Target, an AbrB/MazE/SpoVT family DNA-binding domain-containing protein from Thermoprotei: MEYIVSTRAEVVKLMSRLSNTLKCGERVEVFLTNEELITIVPPEAISKGLSLIDAYESSGGIVVVIENRFSRCSNV

Starting binder, a nanobody numbered sequentially along its chain: EVQLVESGGGQVETGGSLRLSCQASGSTLSTYNVAWFRQRPGKEREFVATITSGDGSTTYGSSVKGRFTISRDNAKSTVYLQMNSLKPEDTAVYYCYAGDGEDDSWGQGTQVTVSS

Predicted complex (target, then binder):
């Protein structure tokens, strides 16, 4: 588990950081300690070119898998 | 500059099916992550489903998993939401949202009403 977030503010901050730090096609796992955060993650990620490629329950929360698929990444 | 138009909403009985469409104009959706959200009266928007750019990986909200299927047809610049086994609690305005990191847009919404 590479990242843990528990609040809306933490999700917003993390998606912004990942949009600047993930390389094209790079993936990270983010643990949401609160199931309600699954409503927040998709729009925050999508607006920044990050893709939600998987989500699953684990250890009393939700793991989401975020990949950088910014439109420029399609030019390999 | 992407513009999205939802269609396919309407009234259906409990247990029925509908297919919503989200069609883009001005560009293809192939490089876009696309998601469906819905909003019941007096409530905040909630996540329904998303399909990613590229390989088209899908993720669903727990209340719709197993009943709804999101898909995309890049040749038609369209993303679909197939809704089966509809329940009254699925009554909402459904919105599509697409983004690629440089451009993002919401559709204006399509009403789905499920009668008991």
């Amino acid at each position: 588990m590479e990242y843990i977030v528990s609040t809306r503010a933490e999700v917003v901050k993390l998606m912004s950081r990942l949009s600047n730090t993930l390389k094209c096609g790079e993936r990270v796992e983010v643990f949401l300690t609160n199931e309600e955060l699954i409503t927040i993650v998709p729009p925050e990620a999508i607006s920044k070119g990050l893709s939600l490629i998987d989500a699953y329950e684990s250890s009393g929360g939700i793991v989401v898998v975020i990949e950088n698929r910014f439109s420029r990444c399609s030019n390999v | 500059e992407v513009q999205l138009v939802e269609s396919g909403g309407g009234q259906v009985e409990t247990g029925g099916s509908l297919r919503l469409s989200c069609q883009a104009s001005g560009s293809t959706l192939s490089t876009y992550n696309v998601a469906w959200f819905r909003q019941r009266p007096g409530k905040e928007r909630e996540f329904v489903a998303t399909i990613t750019s590229g390989d088209g990986s899908t993720t669903y909200g727990s209340s719709v998993k197993g009943r709804f299927t999101i898909s995309r047809d890049n040749a038609k610049s369209t993303v679909y939401l197939q809704m089966n086994s509809l329940k009254p609690e699925d009554t909402a305005v459904y919105y599509c949202y697409a983004g690629d990191g440089e451009d993002d847009s919401w559709g204006q919404g399509t009403q789905v009403t499920v009668s008991s």

The site on the target spans a helical patch (Pro42, Pro43, Ile46), a strand (Leu50 to Ala55) and the stretch from Arg69 to Arg72. Every structure and effect on binding here is a computed prediction, not a measurement. All mutations are in the binder, and the starting sequence is the first lead.

## Design 1

Thr31 in CDR1 grazes target Ser71, while Gly54 in CDR2 has no steady contact. Which way does affinity move with p.Thr31Asp and p.Gly54Lys?

Result: Downward, by prediction. No reliable pose emerges, so contacts cannot explain the loss. The starting binder remains the lead.

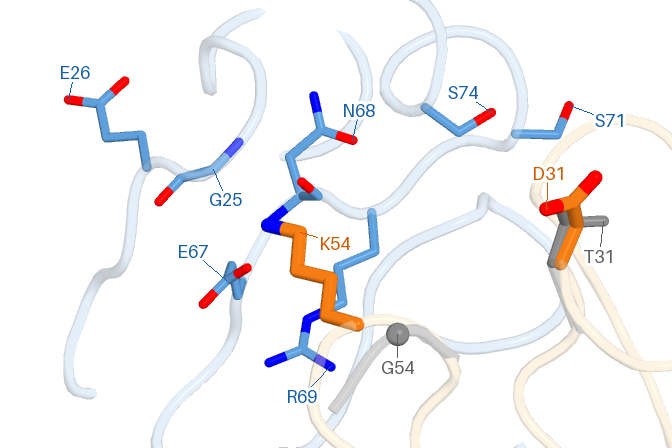
p.Thr31Asp and p.Gly54Lys overlaid on the earlier pose near target Arg69 and Ser71, with old side chains gray, new ones orange and target residues blue. In every panel, a dashed line is a polar contact in that particular model; the text goes by what most predictions agree on, which may be fewer bonds.

## Design 2

Asn33 in CDR1 packs against target Ile46 and Ser51 and hydrogen-bonds to Ser51 and the Leu50 backbone. Ser53 in CDR2 bonds through its backbone to target Arg69. Would I regret ordering p.Asn33Asp with p.Ser53Asp?

Result: No, predicted binding improves greatly, and this becomes the current lead. Asp33 keeps the Ser51 bond and packs against target Ile46 and Phe70, while Asp53 keeps the backbone bond. Framework Phe37 and Trp106 gain helix contacts, suggesting better seating, although Glu102 loses its salt bridge to target Arg72.

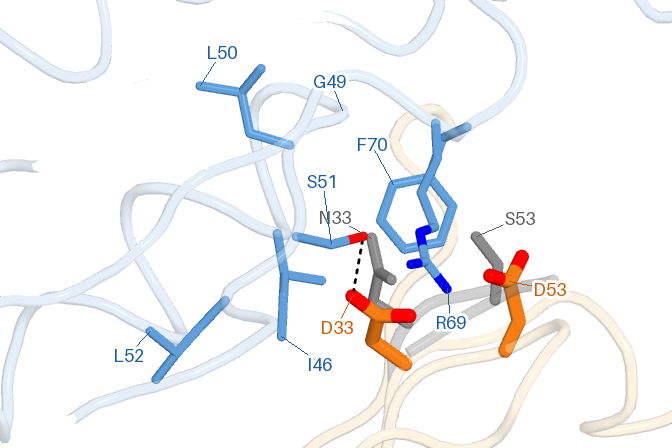
p.Asn33Asp and p.Ser53Asp with target Ile46, Ser51, Arg69 and Phe70.

## Design 3

Asp104 in CDR3 only brushes target Ser47. Could p.Asp104Glu cost the binder some grip?

Result: No, the predicted grip stays about the same, and the lead stands. Glu104 is just as peripheral, which probably makes its extra length unimportant.

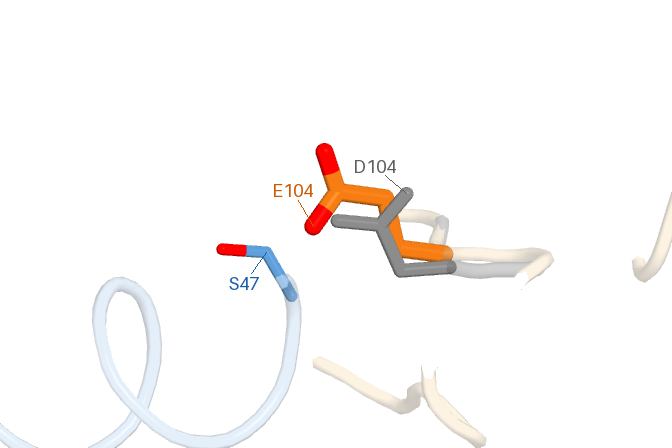
p.Asp104Glu beside target Ser47.

## Design 4

Asp53 makes its backbone bond to target Arg69, and Thr58 in CDR2 has no lasting contact. Where does affinity go with p.Asp53Ser and p.Thr58Met?

Result: Essentially nowhere, as modelled, so neither is kept. Ser53 only skims target Arg69 and Phe70, and Met58 finds no steady partner. This suggests that Asp33 supplies most of the gain in design 2.

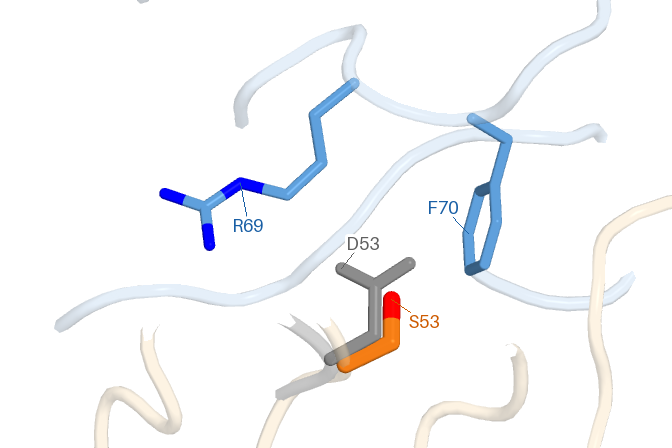
p.Asp53Ser near target Arg69 and Phe70.

## Design 5

Asp33 touches target Ile46, Ser51 and Phe70, and Asp53 bonds to target Arg69. Are p.Asp33Asn and p.Asp53Asn an order I would regret?

Result: Probably; predicted binding is far worse, and both are dropped. Asn33 recovers its original contacts and Asn53 adds a bond to the target Arg69 backbone, but framework Phe47 loses target Thr39. Losing the charge at 33 is the likelier cause, since design 4 tolerates a neutral residue at 53.

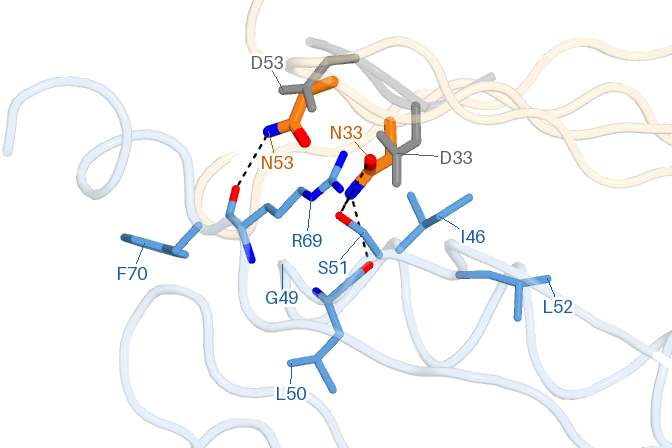
p.Asp33Asn and p.Asp53Asn with target Ile46, Leu50, Ser51 and Arg69.

## Design 6

Thr31 lightly touches target Phe70, and Tyr97 in CDR3 lies against target Pro43 and Ile46. Could p.Thr31Val and p.Tyr97Asn loosen the grip?

Result: Yes, the predicted grip loosens sharply, with no dependable pose, and the lead is unchanged. Removing an aromatic ring from a nonpolar patch is a plausible cause, though Val31 may contribute.

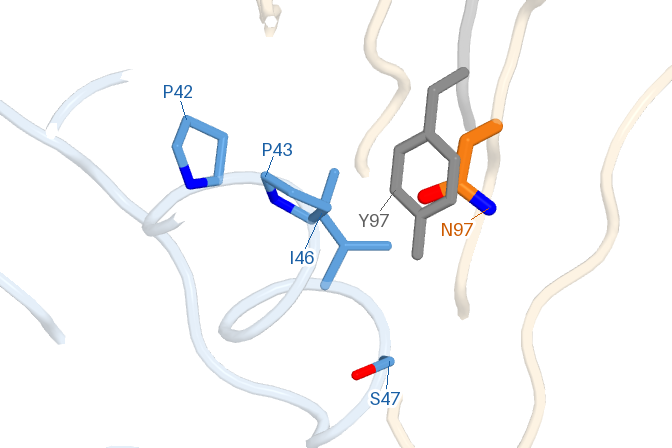
p.Tyr97Asn near target Pro43 and Ile46.

## Design 7

Asp53 holds target Arg69 through its backbone alone. In which direction does p.Asp53Lys move affinity?

Result: Upward, by prediction, making this the current lead. Lys53 retains that bond, packs along target Arg69 and also bonds to its backbone. Glu102 in CDR3 regains its salt bridge to target Arg72. Lysine's reach and hydrogen-bond donor probably suit this loop, despite the nearby positive charge.

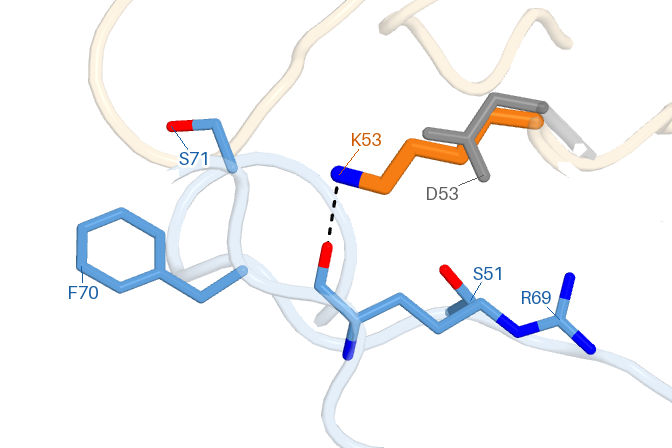
p.Asp53Lys beside target Arg69, Phe70 and Ser71.

## Design 8

Asp33 packs against target Ile46 and Ser51 and hydrogen-bonds to the serine. Would I regret p.Asp33Asn on its own?

Result: Probably; computed binding falls steeply, so Asp33 stays. Asn33 has the same partners, yet Phe37, Gly101 and Trp106 lose contacts with the target's helical face. This isolates the value of aspartate. Its carboxylate may accept a stronger bond from target Ser51, though the local contacts do not show why.

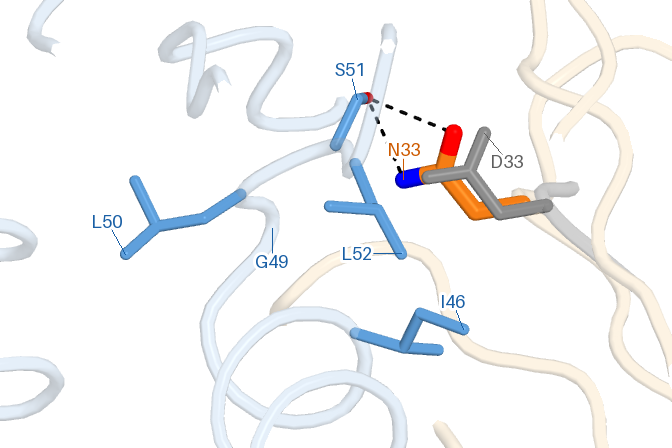
p.Asp33Asn with target Ile46, Leu50 and Ser51.

## Design 9

Thr50 in CDR2 rests on target Leu52, and Lys53 bonds and packs with target Arg69. Could p.Thr50Met and p.Lys53Phe cost some grip?

Result: Yes, a great deal in the prediction, and both are discarded. Met50 extends to target Pro42 and Ile46. Phe53 packs against target Phe70 but keeps only its own backbone bond to Arg69. Gly101 loses its bond to target Ile46, so the added bulk may shift the binder.

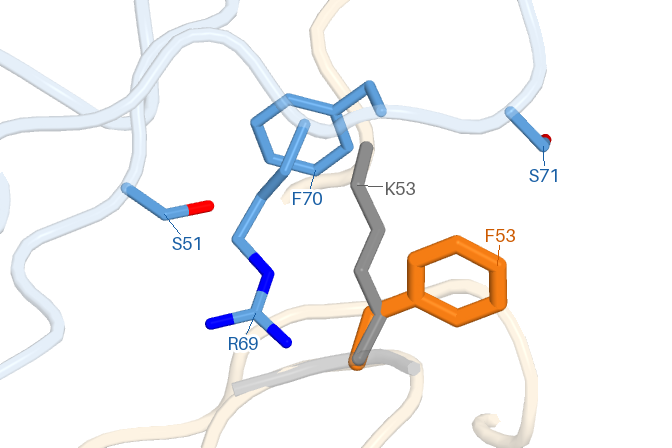
p.Lys53Phe near target Arg69 and Phe70.

## Design 10

Asp33 bonds to target Ser51, while Asp100 in CDR3 packs against target Ser71 and pairs with it backbone to backbone. How does affinity move with p.Asp33Val and p.Asp100Thr?

Result: Far downward, as computed, with no trustworthy pose, so the lead holds. Valine's side chain cannot hydrogen-bond, which could explain the loss, but the effect of Thr100 is not separated.

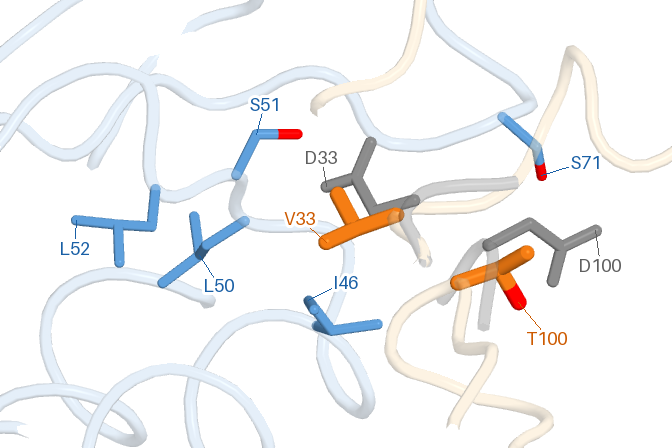
p.Asp33Val and p.Asp100Thr overlaid on the earlier pose near target Ile46, Ser51 and Ser71.

## Design 11

Asp55 in CDR2 forms a salt bridge with target Arg69, and Asp100 holds target Ser71. Would I regret ordering p.Asp55Asn with p.Asp100Asn?

Result: Probably; predicted binding gets worse, and neither is kept. Asn55 has no steady contact, Asn100 trades target Ser71 for Phe70, and Glu102 loses its bridge to target Arg72. This arginine-bearing stretch seems to prefer acidic partners.

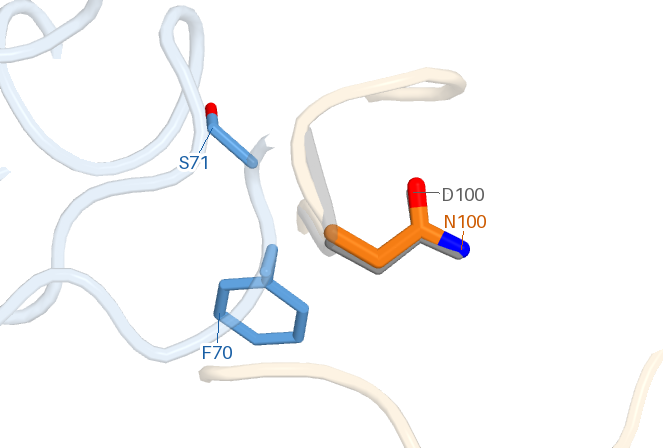
p.Asp100Asn with target Phe70 and Ser71.

## Design 12

Asp55 pairs with target Arg69, and Tyr97 covers target Pro43 and Ile46. Could p.Asp55Thr and p.Tyr97Phe weaken the hold?

Result: Yes, the modelled hold is much weaker, and the lead stands. Thr55 replaces the salt bridge with a hydrogen bond, while Phe97 preserves the packing. The lost charge is a likely factor, but the missing tyrosine hydroxyl may also matter.

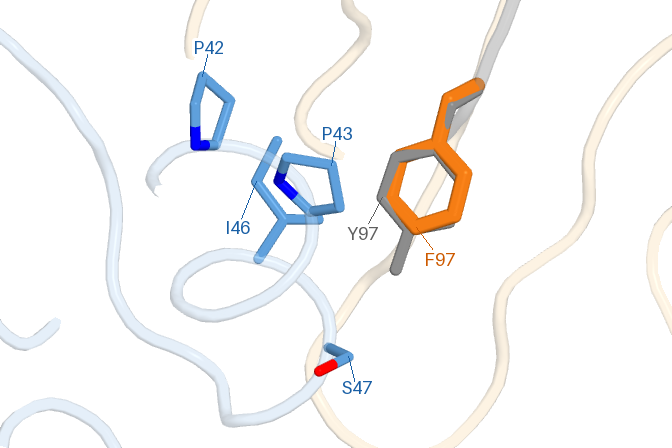
p.Tyr97Phe against target Pro43 and Ile46.

## Design 13

Asp33 contacts target Ile46 and Ser51, and Ala98 in CDR3 grazes that isoleucine. Which way does affinity go with p.Asp33Ser and p.Ala98Gly?

Result: Steeply downward, by prediction, so both are dropped. Ser33 keeps target Ile46 but loses Ser51, Gly98 still only grazes, and Phe37 and Trp106 lose helix contacts. The resemblance to design 8 points to position 33, though glycine could also loosen CDR3.

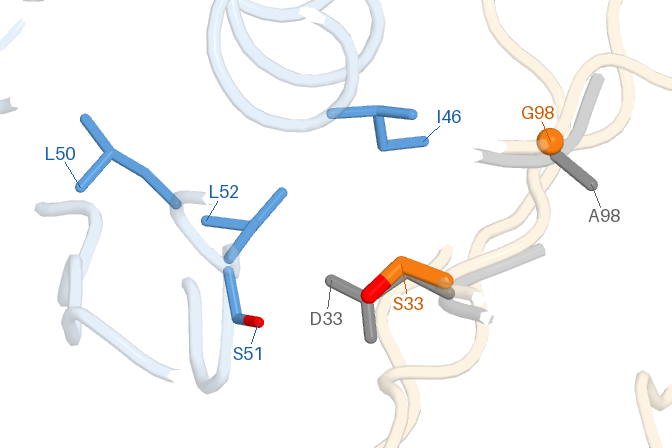
p.Asp33Ser and p.Ala98Gly near target Ile46 and Ser51.

## Design 14

Ser57 in CDR2 sits against target Ile53. Is p.Ser57Leu something I would regret?

Result: Not really; expected binding is about the same, and the lead keeps serine. Leu57 touches the same isoleucine, so its larger nonpolar surface apparently adds little.

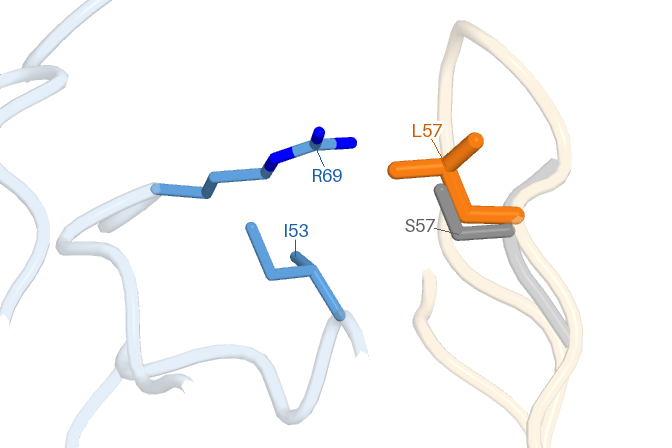
p.Ser57Leu near target Ile53 and Arg69.

## Design 15

Ala35 in CDR1 brushes target Pro42, and Lys53 lies along target Arg69. Could p.Ala35Leu and p.Lys53Asn cost the binder grip?

Result: Yes, the predicted grip is far looser, and neither is carried forward. Leu35 packs against target Pro42, while Asn53 packs against Phe70 and keeps only its own backbone bond to Arg69. Framework Glu44 loses its salt bridge to target Arg8. Crowding at 35, shorter reach at 53, or both may be responsible.

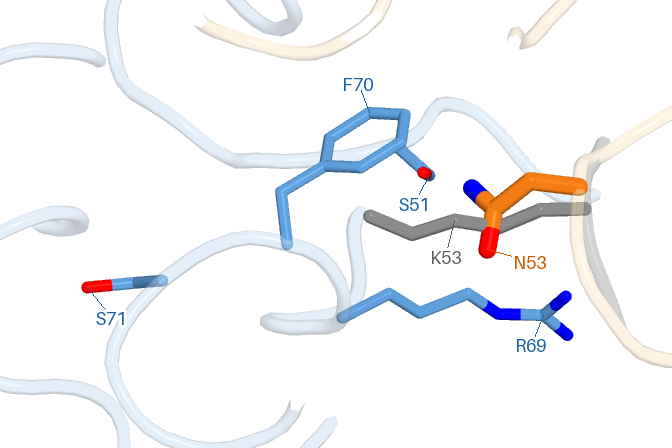
p.Lys53Asn near target Arg69 and Phe70.

## Design 16

In CDR3, Asp100 and Gly101 pair their backbones with those of target Ser71 and Ile46, respectively. Where does affinity move with p.Asp100Leu and p.Gly101Asn?

Result: Far downward in the prediction, leaving the lead in place. Leu100 barely reaches target Ser71, Asn101 packs against target Phe70, and both backbone bonds disappear. The loop's shape may depend on glycine, aspartate or both.

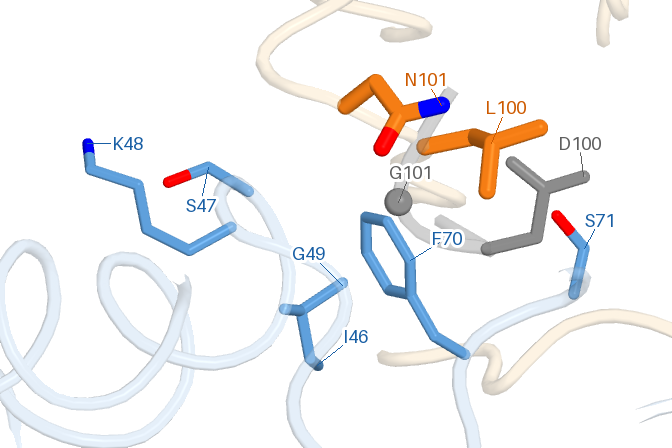
p.Asp100Leu and p.Gly101Asn with target Ile46, Phe70 and Ser71.

## What this target wants

The best overall is design 7, which carries p.Asn33Asp and p.Ser53Lys relative to the start. It has a confidently modelled interface and is predicted to bind far better.

Its sequence: EVQLVESGGGQVETGGSLRLSCQASGSTLSTYDVAWFRQRPGKEREFVATITKGDGSTTYGSSVKGRFTISRDNAKSTVYLQMNSLKPEDTAVYYCYAGDGEDDSWGQGTQVTVSS

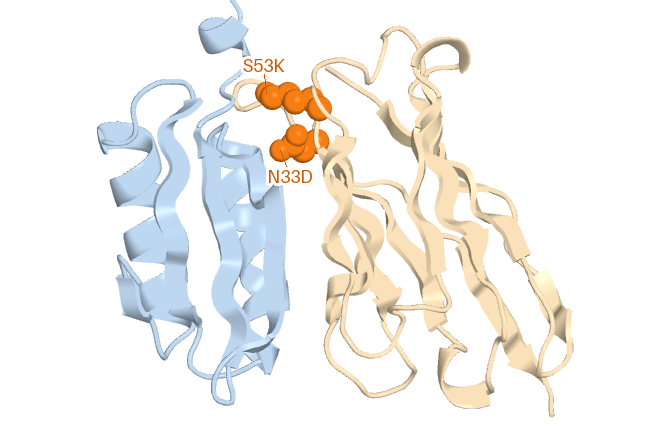
The final complex, with the target pale blue, the binder pale orange and the side chains that differ from the start as orange spheres.

The predictions most clearly favor aspartate at binder position 33, facing target Ser51, and lysine at 53, along target Arg69. They also favor keeping acidic Asp55 and Glu102 opposite target Arg69 and Arg72, with Asp100 and Gly101 providing backbone bonds. Aromatic Phe37, Phe47, Tyr97 and Trp106 cover the target's helical patch, although only Tyr97 is varied here.

Above all, the predictions argue against a neutral residue at 33, even the similarly shaped asparagine. Added bulk at 35, 50 or 101 and substitutions at 55, 97 or 100 also look unfavorable, but that evidence comes only from paired mutations. The changes tried at 57, 58 and 104 bring no predicted benefit.